Lecture Notes: Designing a Helical Minibinder Against a WG Repeat-Containing Protein

The target is a WG repeat-containing protein from a Chitinophagaceae bacterium; the sequence shown may be only one domain of it. The binder is a minibinder of 70 residues.

Target sequence: MKKLYLLLILSGVILAGCSKRVYYEDDIDPDYWMRTHEKGIVAYVDYFSGNYIVDTNNGYAVIEAWGSITPREYDREYGNFSNPGVQTIYNREGGYFTEGRVIDSWLTWSEAMYLLEDISE

Starting binder sequence: SEERRQAQVAYFMQRIEEAYEESGDEEAYEELRRLLALSQDPSLSRDERSESGRELWFRLQALEQALAAQ

The predicted pose of the binder on its target:
């Protein structure tokens, strides 16, 4: 009985999914968030640092990890990518909210990659 | 800013020069330099500069990886 209970608990935690890793006390409606924030597609990730860049309609933005989940390339993310500073970011593929520090935005690819590498060393 | 732009240009130019020193591949060197110049061309749109910069990045990385494997 206890072994079956432990297996069910462990299975339940795993099946609860990764989308529950980070969630703020104030629930944020993801659909509303996506309608009201810039879309960025993750274009390149430095997995050692967790820093990455997103491709937005206005150019690339460089995101410094903020003790947060590292996205995968091609993930759709939503946040205030046009303003420097720590921003709340929704990752649609992972179903989670997290934080990332926008270092700079509206960049070309080469500008973004240089900056990413600079902040990752 | 102009300082940051110049810094990233210098960074990629240094990598291009190092790859040339190691490979001796003059054709690759000229192509990589052309792509870097296009990535900085003010007469092109941001999207066009980004496309050239992206091509530069991946070609340079591929060359560097091939040289490291020798």
């Amino acid at each position: 009985m206890k072994k079956l209970y432990l297996l069910l608990i462990l299975s339940g935690v795993i099946l609860a999914g990764c989308s529950k890793r980070v969630y703020y006390e104030d629930d944020i409606d993801p659909d509303y968030w996506m309608r009201t924030h810039e879309k960025g597609i993750v274009a390149y990730v430095d997995y050692f640092s967790g820093n990455y860049i997103v491709d937005t309609n206005n150019g690339y933005a460089v995101i410094e990890a903020w003790g947060s989940i590292t996205p995968r390339e091609y993930d759709r993310e939503y946040g205030n990518f046009s303003n420097p500073g720590v921003q709340t970011i929704y990752n649609r593929e992972g179903g989670y909210f997290t934080e990332g520090r926008v270092i700079d935005s509206w960049l070309t690819w080469s500008e973004a990659m240089y900056l990413l590498e600079d902040i990752s060393e | 800013s102009e300082e940051r732009r110049q810094a990233q240009v210098a960074y990629f130019m240094q990598r291009i020069e190092e790859a040339y020193e190691e490979s001796g591949d003059e054709e690759a060197y000229e192509e990589l330099r052309r792509l870097l110049a296009l990535s900085q061309d003010p007469s092109l749109s941001r999207d066009e500069r980004s496309e050239s910069g992206r091509e530069l990045w991946f070609r340079l990385q591929a060359l560097e990886q091939a040289l490291a494997a020798q």

The site on the target combines a helix, some strand residues and a loop. The helix supplies W109, S110, E111, M113, Y114, L115 and E117. Strands add Y44, Y60, W106 and L107, and loops add N58, G59 and T108. The surface is therefore mixed: aromatic rings and a methionine offer greasy contact, while E111 and E117 bring negative charge.

The starting binder meets this site with helix 1 and helix 3. On helix 1, R4 forms a salt bridge with the target's D104 and R15 another with E117. A7, Q8 and Y11 pack on Y114, Q8 also packs on E111 and hydrogen-bonds to S110, Y11 hydrogen-bonds to E117, and F12 packs on S110. On helix 3, the R46 side chain hydrogen-bonds to the backbone of N58 and packs on that residue, and the S50 side chain hydrogen-bonds to the backbone of W109. R54 and F58 pack on W109, and W57 packs on Y44 and M113.

Every structure and every verdict on binding below is a computed prediction; no experiment stands behind any of them.

Each variant is compared with the running best, which at the outset is the starting binder.

1. The replacement is W57→H, on helix 3 of the binder. It is predicted to weaken binding by a wide margin, so W57 stays. The tryptophan packs on the target's Y44 and M113; with histidine, the model no longer settles on a reliable placement for the binder. A likely reason is that histidine is smaller and more polar, and so a poorer partner for this greasy pair.

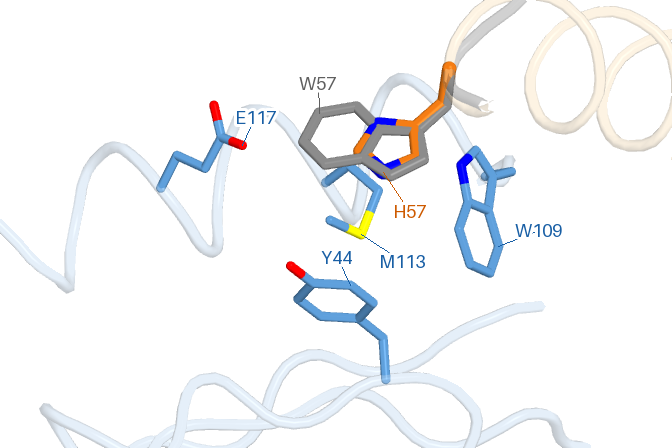
Close-up of W57→H laid onto the earlier design's pose, with the old side chain in gray, the new one in orange and the target's Y44, W109, M113 and E117 in blue. Throughout, dashed lines are the polar contacts of just the one model drawn; the description keeps to bonds found in a majority of the models.

2. The replacement is Q8→L, on helix 1. Computed binding goes up sharply, and L8 enters the running best. Q8 hydrogen-bonds to the target's S110 and packs on E111 and Y114. L8 gives up the hydrogen bond but packs on all of these residues. Elsewhere, the packing of F12 on S110 and of R46 on N58 drops out. The gain probably reflects a nonpolar side chain suiting the ring of Y114.

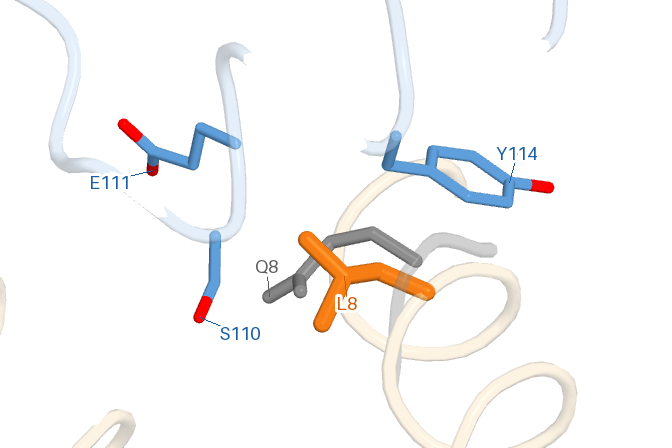
Close-up of Q8→L with the target's S110, E111 and Y114.

3. The replacement is L8→F, at the same helix 1 position. The variant comes out far behind in the prediction, and L8 is kept. The leucine packs on the target's S110, E111 and Y114, whereas the phenylalanine version yields no trustworthy pose. Both side chains are nonpolar, so size is the more likely problem: the larger ring may not fit the space that leucine fills.

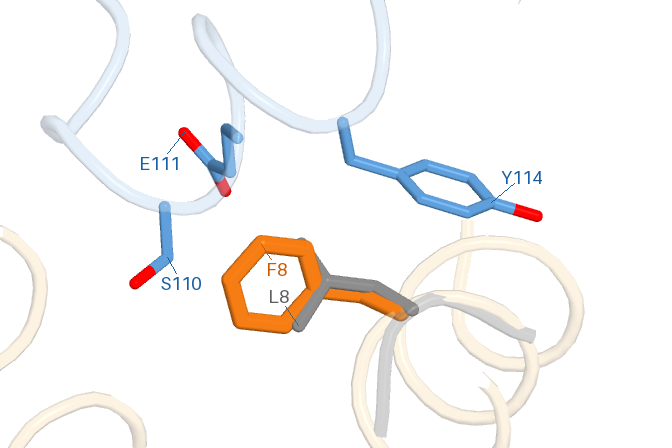
Close-up of L8→F laid onto the earlier design's pose, with the target's S110, E111 and Y114.

4. The replacement is F12→Y, on helix 1. There is a predicted gain, clear though not dramatic, and Y12 joins L8 in the running best. F12 only grazes the target's S110; Y12 instead lightly touches M113 and E117. Elsewhere, R46 now packs on T108, and W57 gains a hydrogen bond to E117. Tyrosine keeps the ring and adds a polar hydroxyl, which may suit a spot bordered by both a methionine and a glutamate.

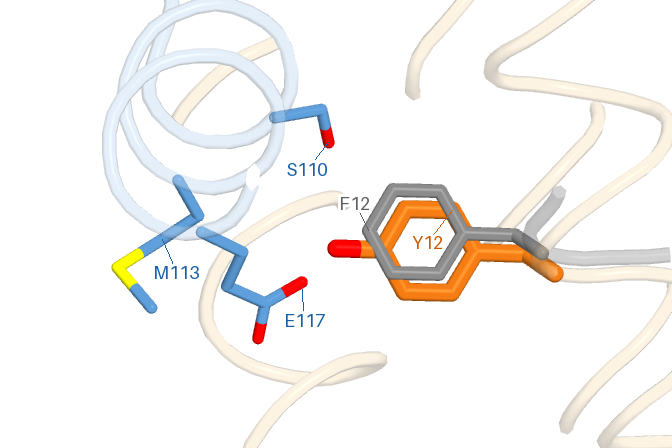
Close-up of F12→Y with the target's S110, M113 and E117.

5. The replacement is R46→F, on helix 3. It is predicted to weaken binding greatly, and R46 remains. The arginine side chain hydrogen-bonds to the backbone of the target's N58 and packs on N58, G59 and T108. The phenylalanine variant has no dependable modelled position. Phenylalanine's side chain cannot hydrogen-bond, which plausibly matters beside this polar loop.

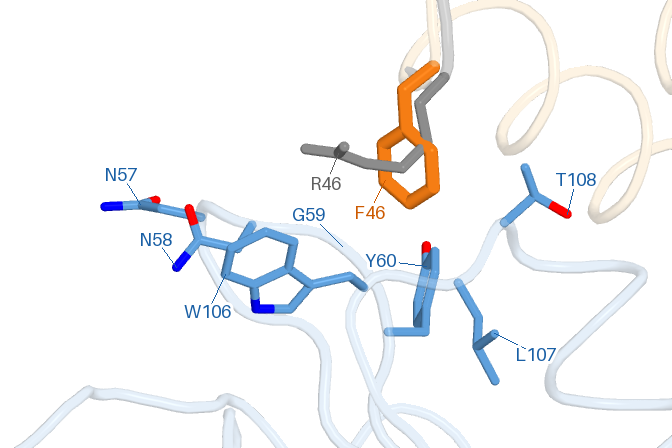
Close-up of R46→F laid onto the earlier design's pose, with the target's N57, N58, G59, Y60, W106, L107 and T108.

6. The replacement is A7→L, on helix 1. The predicted effect is negative, by a moderate amount, and A7 stays. Alanine makes only a light contact with the target's Y114, and leucine does no more. Meanwhile, on helix 3, S50 loses its packing on W109. One reading is that the added bulk buys nothing locally and slightly disturbs the fit elsewhere.

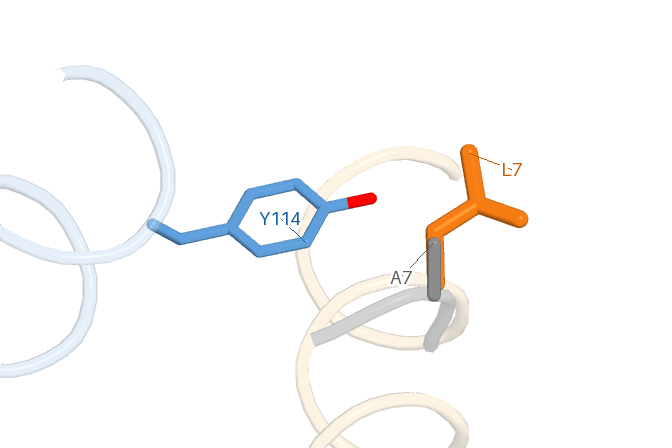
Close-up of A7→L with the target's Y114.

7. The replacement is Y11→L, on helix 1. Computed binding goes down steeply, so the running best keeps Y11. This tyrosine packs on the target's Y114 and hydrogen-bonds to E117; the leucine variant gives no pose that can be relied on. Leucine is nonpolar and has no ring, so it can replace neither the hydrogen bond nor the aromatic character, and either loss could contribute.

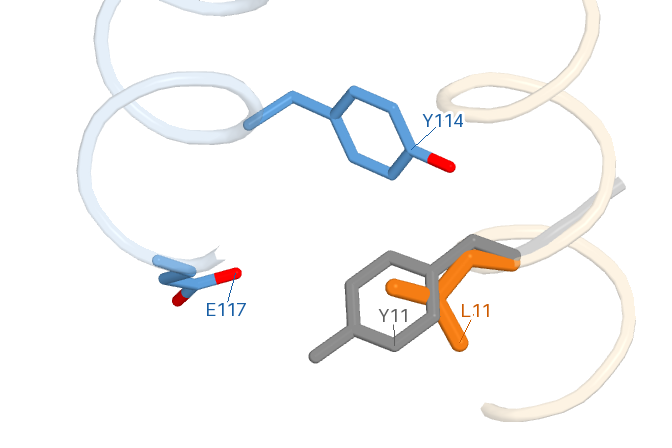
Close-up of Y11→L laid onto the earlier design's pose, with the target's Y114 and E117.

8. The replacement is A7→S, a small side chain for another small one. The variant comes out behind in the prediction, again moderately, and A7 is retained. The contact itself looks fuller, since S7 packs on the target's Y114 where A7 only brushes it. The contacts therefore do not explain the loss; serine's added polarity next to an aromatic ring is a possible cause.

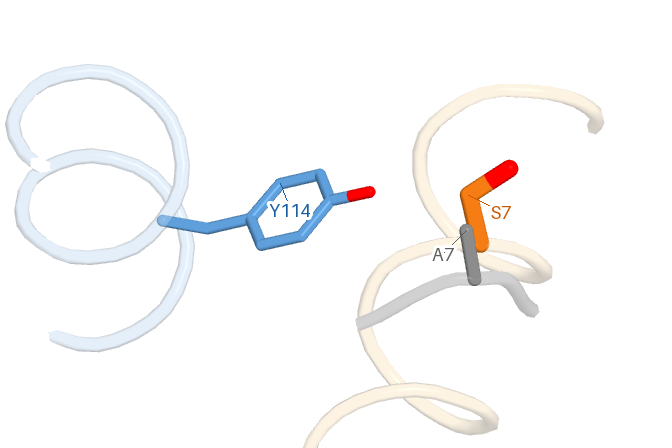
Close-up of A7→S with the target's Y114.

9. The replacements are Q14→K + R46→F, on helix 1 and helix 3. Together they bring a large predicted loss, and neither is carried forward. Q14 has no steady contact with the target, while R46 holds the backbone of N58 and packs on N58, G59 and T108. The pair leaves the binder without a reliable placement. R46→F alone had already done the same, so the new lysine at least does not rescue it; its own effect stays unknown.

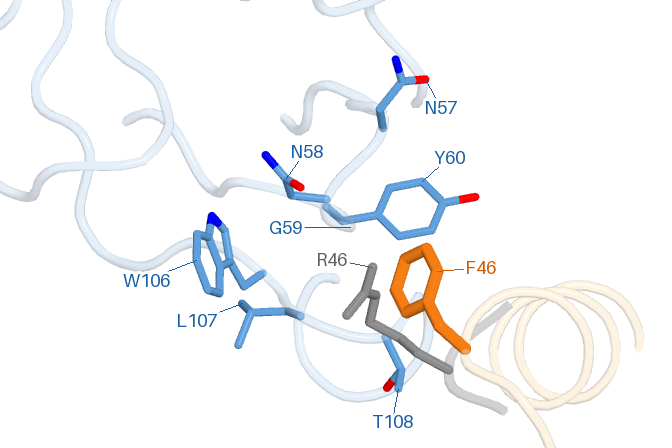
Close-up of R46→F laid onto the earlier design's pose, with the target's N57, N58, G59, Y60, W106, L107 and T108.

10. The replacements are L8→M + Q40→K, on helix 1 and helix 2. The pair is predicted to weaken binding strongly, so L8 and Q40 stay. M8 packs on the same target residues as L8: S110, E111 and Y114. Q40 lightly touches S110, and K40 loses that touch. R46 also stops packing on T108. These changes look too small to account for the size of the drop, and the two replacements cannot be told apart.

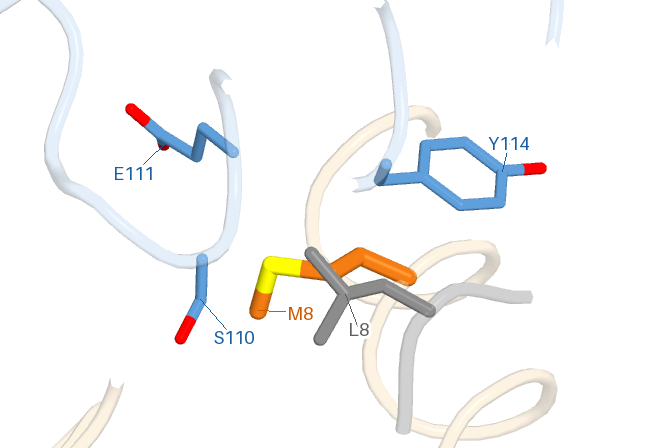
Close-up of L8→M with the target's S110, E111 and Y114.

11. The replacements are R4→A + Y11→D, both on helix 1. Computed binding falls heavily, and the running best is unchanged. R4 lightly touches the target's Y114 and L115, while A4 grazes A65 instead. Y11 packs on Y114 and hydrogen-bonds to E117, but D11 has no steady contact. The whole pose shifts, and F58 loses its packing on W109. Aspartate near E117 would set like charges together, a plausible contributor, though R4→A may share the blame.

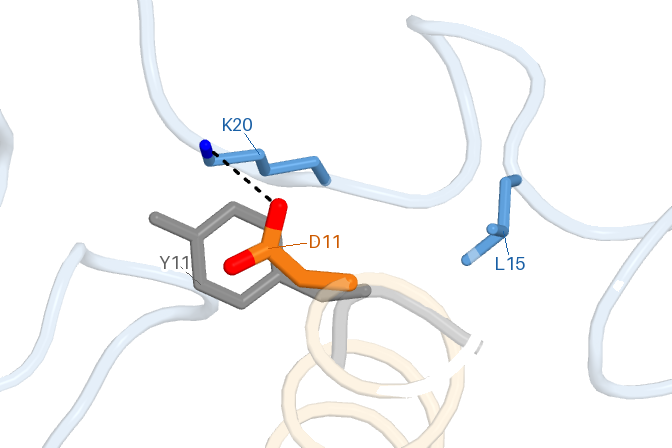
Close-up of Y11→D, with the old binder laid onto the new pose and the target's L15 and K20 drawn.

12. The replacement is S50→Q, on helix 3. The predicted effect is strongly negative, and S50 is kept. The serine side chain hydrogen-bonds to the backbone of the target's W109, and the residue packs on W109 as well. With glutamine, the modelled placement becomes unreliable. Glutamine is also polar, so its greater size is the likelier fault.

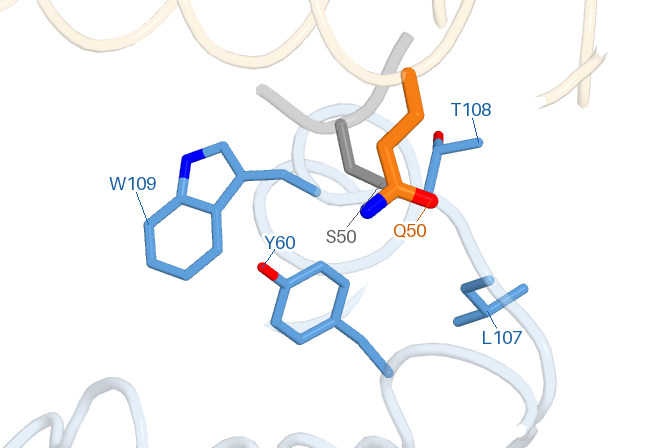
Close-up of S50→Q with the target's Y60, L107, T108 and W109.

13. The replacement is W57→R, on helix 3. A severe predicted loss follows, and W57 stays. In the running best it packs on the target's Y44, W109 and M113 and hydrogen-bonds to E117. The arginine variant finds no convincing pose. Arginine could in principle pair with the negative E117, but that evidently does not make up for losing a large nonpolar ring among greasy neighbors.

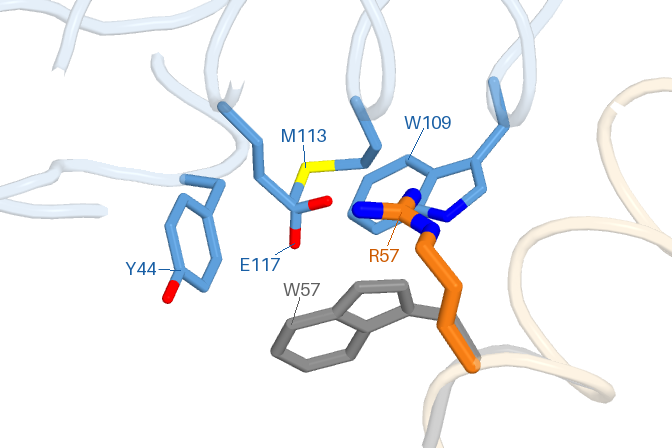
Close-up of W57→R laid onto the earlier design's pose, with the target's Y44, W109, M113 and E117.

14. The replacements are S50→H + R54→H, both on helix 3. The variant falls far behind in the prediction, and both original residues remain. S50 hydrogen-bonds to the backbone of the target's W109 and packs on it, and R54 packs on W109 too. With two histidines, the pose can no longer be trusted. Bulk at position 50 may again be at fault, in line with S50→Q, but the part played by R54→H is not isolated.

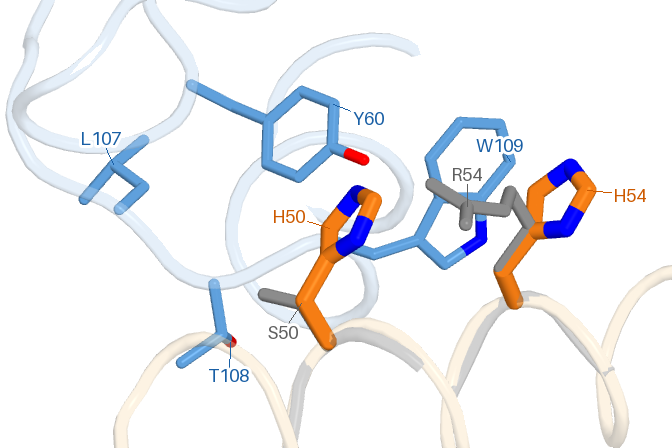
Close-up of S50→H + R54→H laid onto the earlier design's pose, with the target's Y60, L107, T108 and W109.

15. The replacement is Y12→Q, on helix 1. It is predicted to weaken binding by a large amount, and Y12 is retained. The tyrosine makes only light contact with the target's M113 and E117, yet with glutamine the model loses confidence in where the binder sits. Glutamine is polar but has no ring, which suggests that the aromatic part of the side chain matters here. Such light contacts do not fully explain so large an effect.

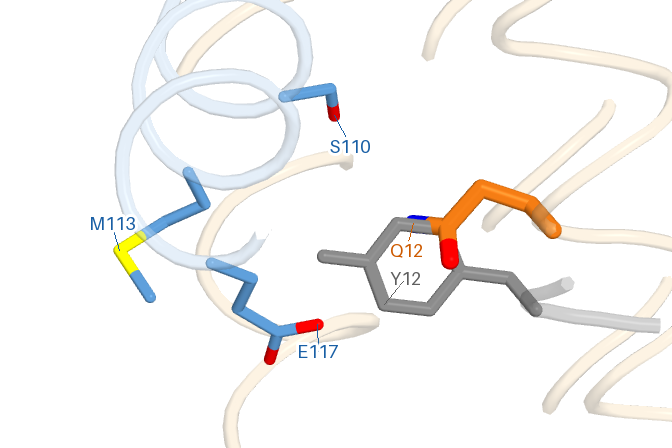
Close-up of Y12→Q with the target's S110, M113 and E117.

16. The replacement is W57→V, on helix 3. Computed binding drops markedly, and W57 holds its place. The tryptophan packs on the target's Y44, W109 and M113 and hydrogen-bonds to E117; the valine variant has no well-defined pose. Valine is nonpolar, so greasiness alone appears insufficient. It is much smaller and lacks a ring to fill the same space.

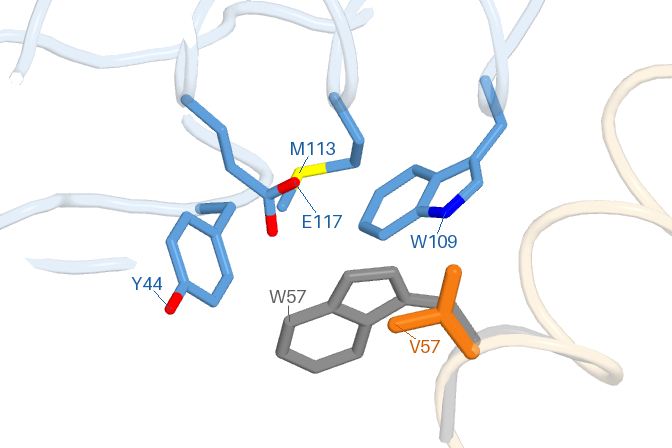
Close-up of W57→V laid onto the earlier design's pose, with the target's Y44, W109, M113 and E117.

17. The replacements are R49→K + W57→F, both on helix 3. The pair comes out ahead in the prediction, by a clear but not large step, and K49 and F57 both enter the running best. R49 lightly touches the target's T108, and K49 packs on it. F57 packs on Y44, W109 and M113 as the tryptophan does, but without the hydrogen bond to E117. Phenylalanine keeps a nonpolar ring, which fits the greasy surroundings. How the gain divides between the two replacements is unknown.

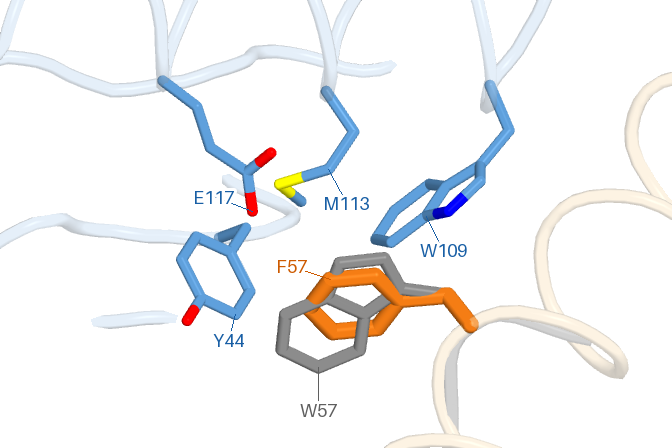
Close-up of W57→F with the target's Y44, W109, M113 and E117.

18. The replacement is R46→F, on helix 3, now in the updated running best. A large predicted loss results, and R46 stays. Here the arginine side chain hydrogen-bonds to the backbone of the target's N58, and the residue packs on N58, L107 and T108. The phenylalanine variant once more lacks a dependable placement. The altered surroundings do not change the earlier inference: a side chain that cannot hydrogen-bond is a poor substitute here.

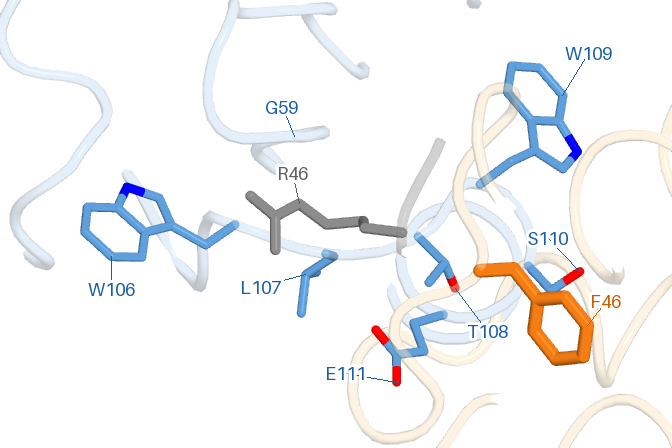
Close-up of R46→F laid onto the earlier design's pose, with the target's G59, W106, L107, T108, W109, S110 and E111.

19. The replacements are S52→L + F57→W, both on helix 3. The pair is predicted to weaken binding greatly, so S52 and F57 remain. Position 52 has no steady target contact with either residue. W57 packs on the target's Y44, W109 and M113 and regains the hydrogen bond to E117. L8 now packs on E111, and R15 forms a salt bridge with E117. Against that, R4 and A7 lose their packing on Y114, and R46 loses L107. The contacts do not settle why the variant fares so badly, nor which replacement is responsible.

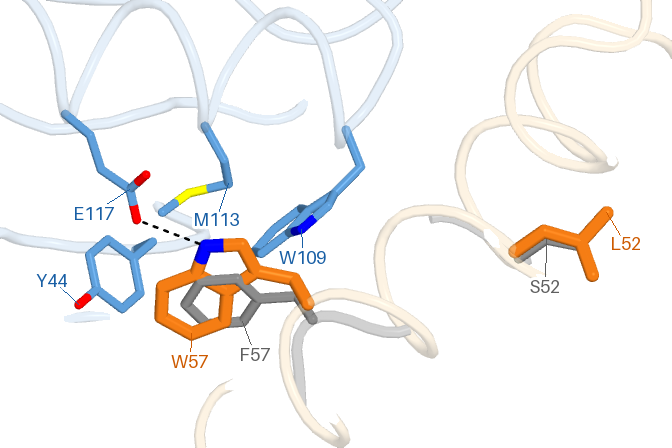
Close-up of F57→W + S52→L with the target's Y44, W109, M113 and E117.

The overall best is the variant with R49→K + W57→F, which also carries Q8→L and F12→Y. Its predicted binding is far stronger than that of the starting binder. On helix 1, R4, A7, L8 and Y11 pack on the target's Y114, with L8 also reaching S110. On helix 3, R46 holds the backbone of N58, K49 packs on T108, S50 holds the backbone of W109, R54 and F58 pack on W109, and F57 packs on Y44, W109 and M113.

Sequence of the overall best design: SEERRQALVAYYMQRIEEAYEESGDEEAYEELRRLLALSQDPSLSRDEKSESGRELFFRLQALEQALAAQ

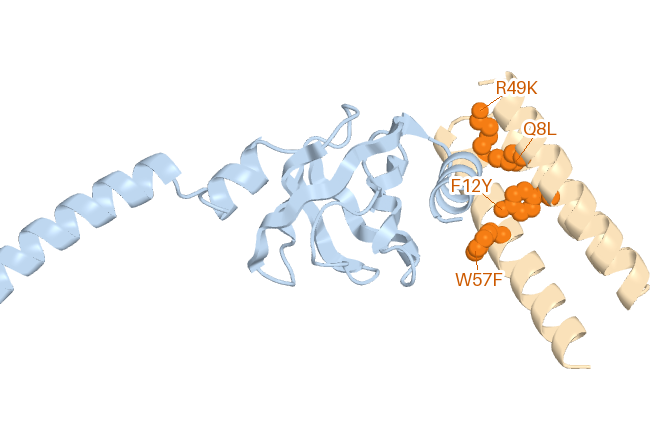
The whole final complex, with the target in pale blue, the binder in pale orange and the side chains that differ from the start as orange spheres.

What this target wants from a binder

On helix 1, the predictions favor a nonpolar side chain of moderate size at position 8, facing the target's Y114. Leucine does better than glutamine or phenylalanine; methionine is unresolved, having been tried only alongside Q40→K. Position 7 favors alanine over both leucine and serine, so it should stay small and nonpolar. Position 11 favors tyrosine: leucine fails alone, and aspartate fails in company with R4→A. Position 12 favors an aromatic ring, with tyrosine ahead of phenylalanine and glutamine well behind.

On helix 3, position 46 favors arginine, which reaches the loop at N58; phenylalanine fails there each time. Position 50 favors the small, polar serine beside W109. Glutamine fails, and so does histidine, though only together with a change at 54. Position 57 needs a large, nonpolar aromatic side chain against Y44, W109 and M113. Histidine, arginine and valine all fail. Phenylalanine looks better than tryptophan, but each comparison between them included a second replacement. For the same reason, lysine at 49 is promising rather than proven.

The predictions advise against extra bulk at positions 7 and 50, against losing the ring at 11, 12 or 57, and against swapping the arginine at 46 for a greasy residue. They also carry a general caution: a variant can keep its contacts, or even gain some, and still be predicted to bind less well.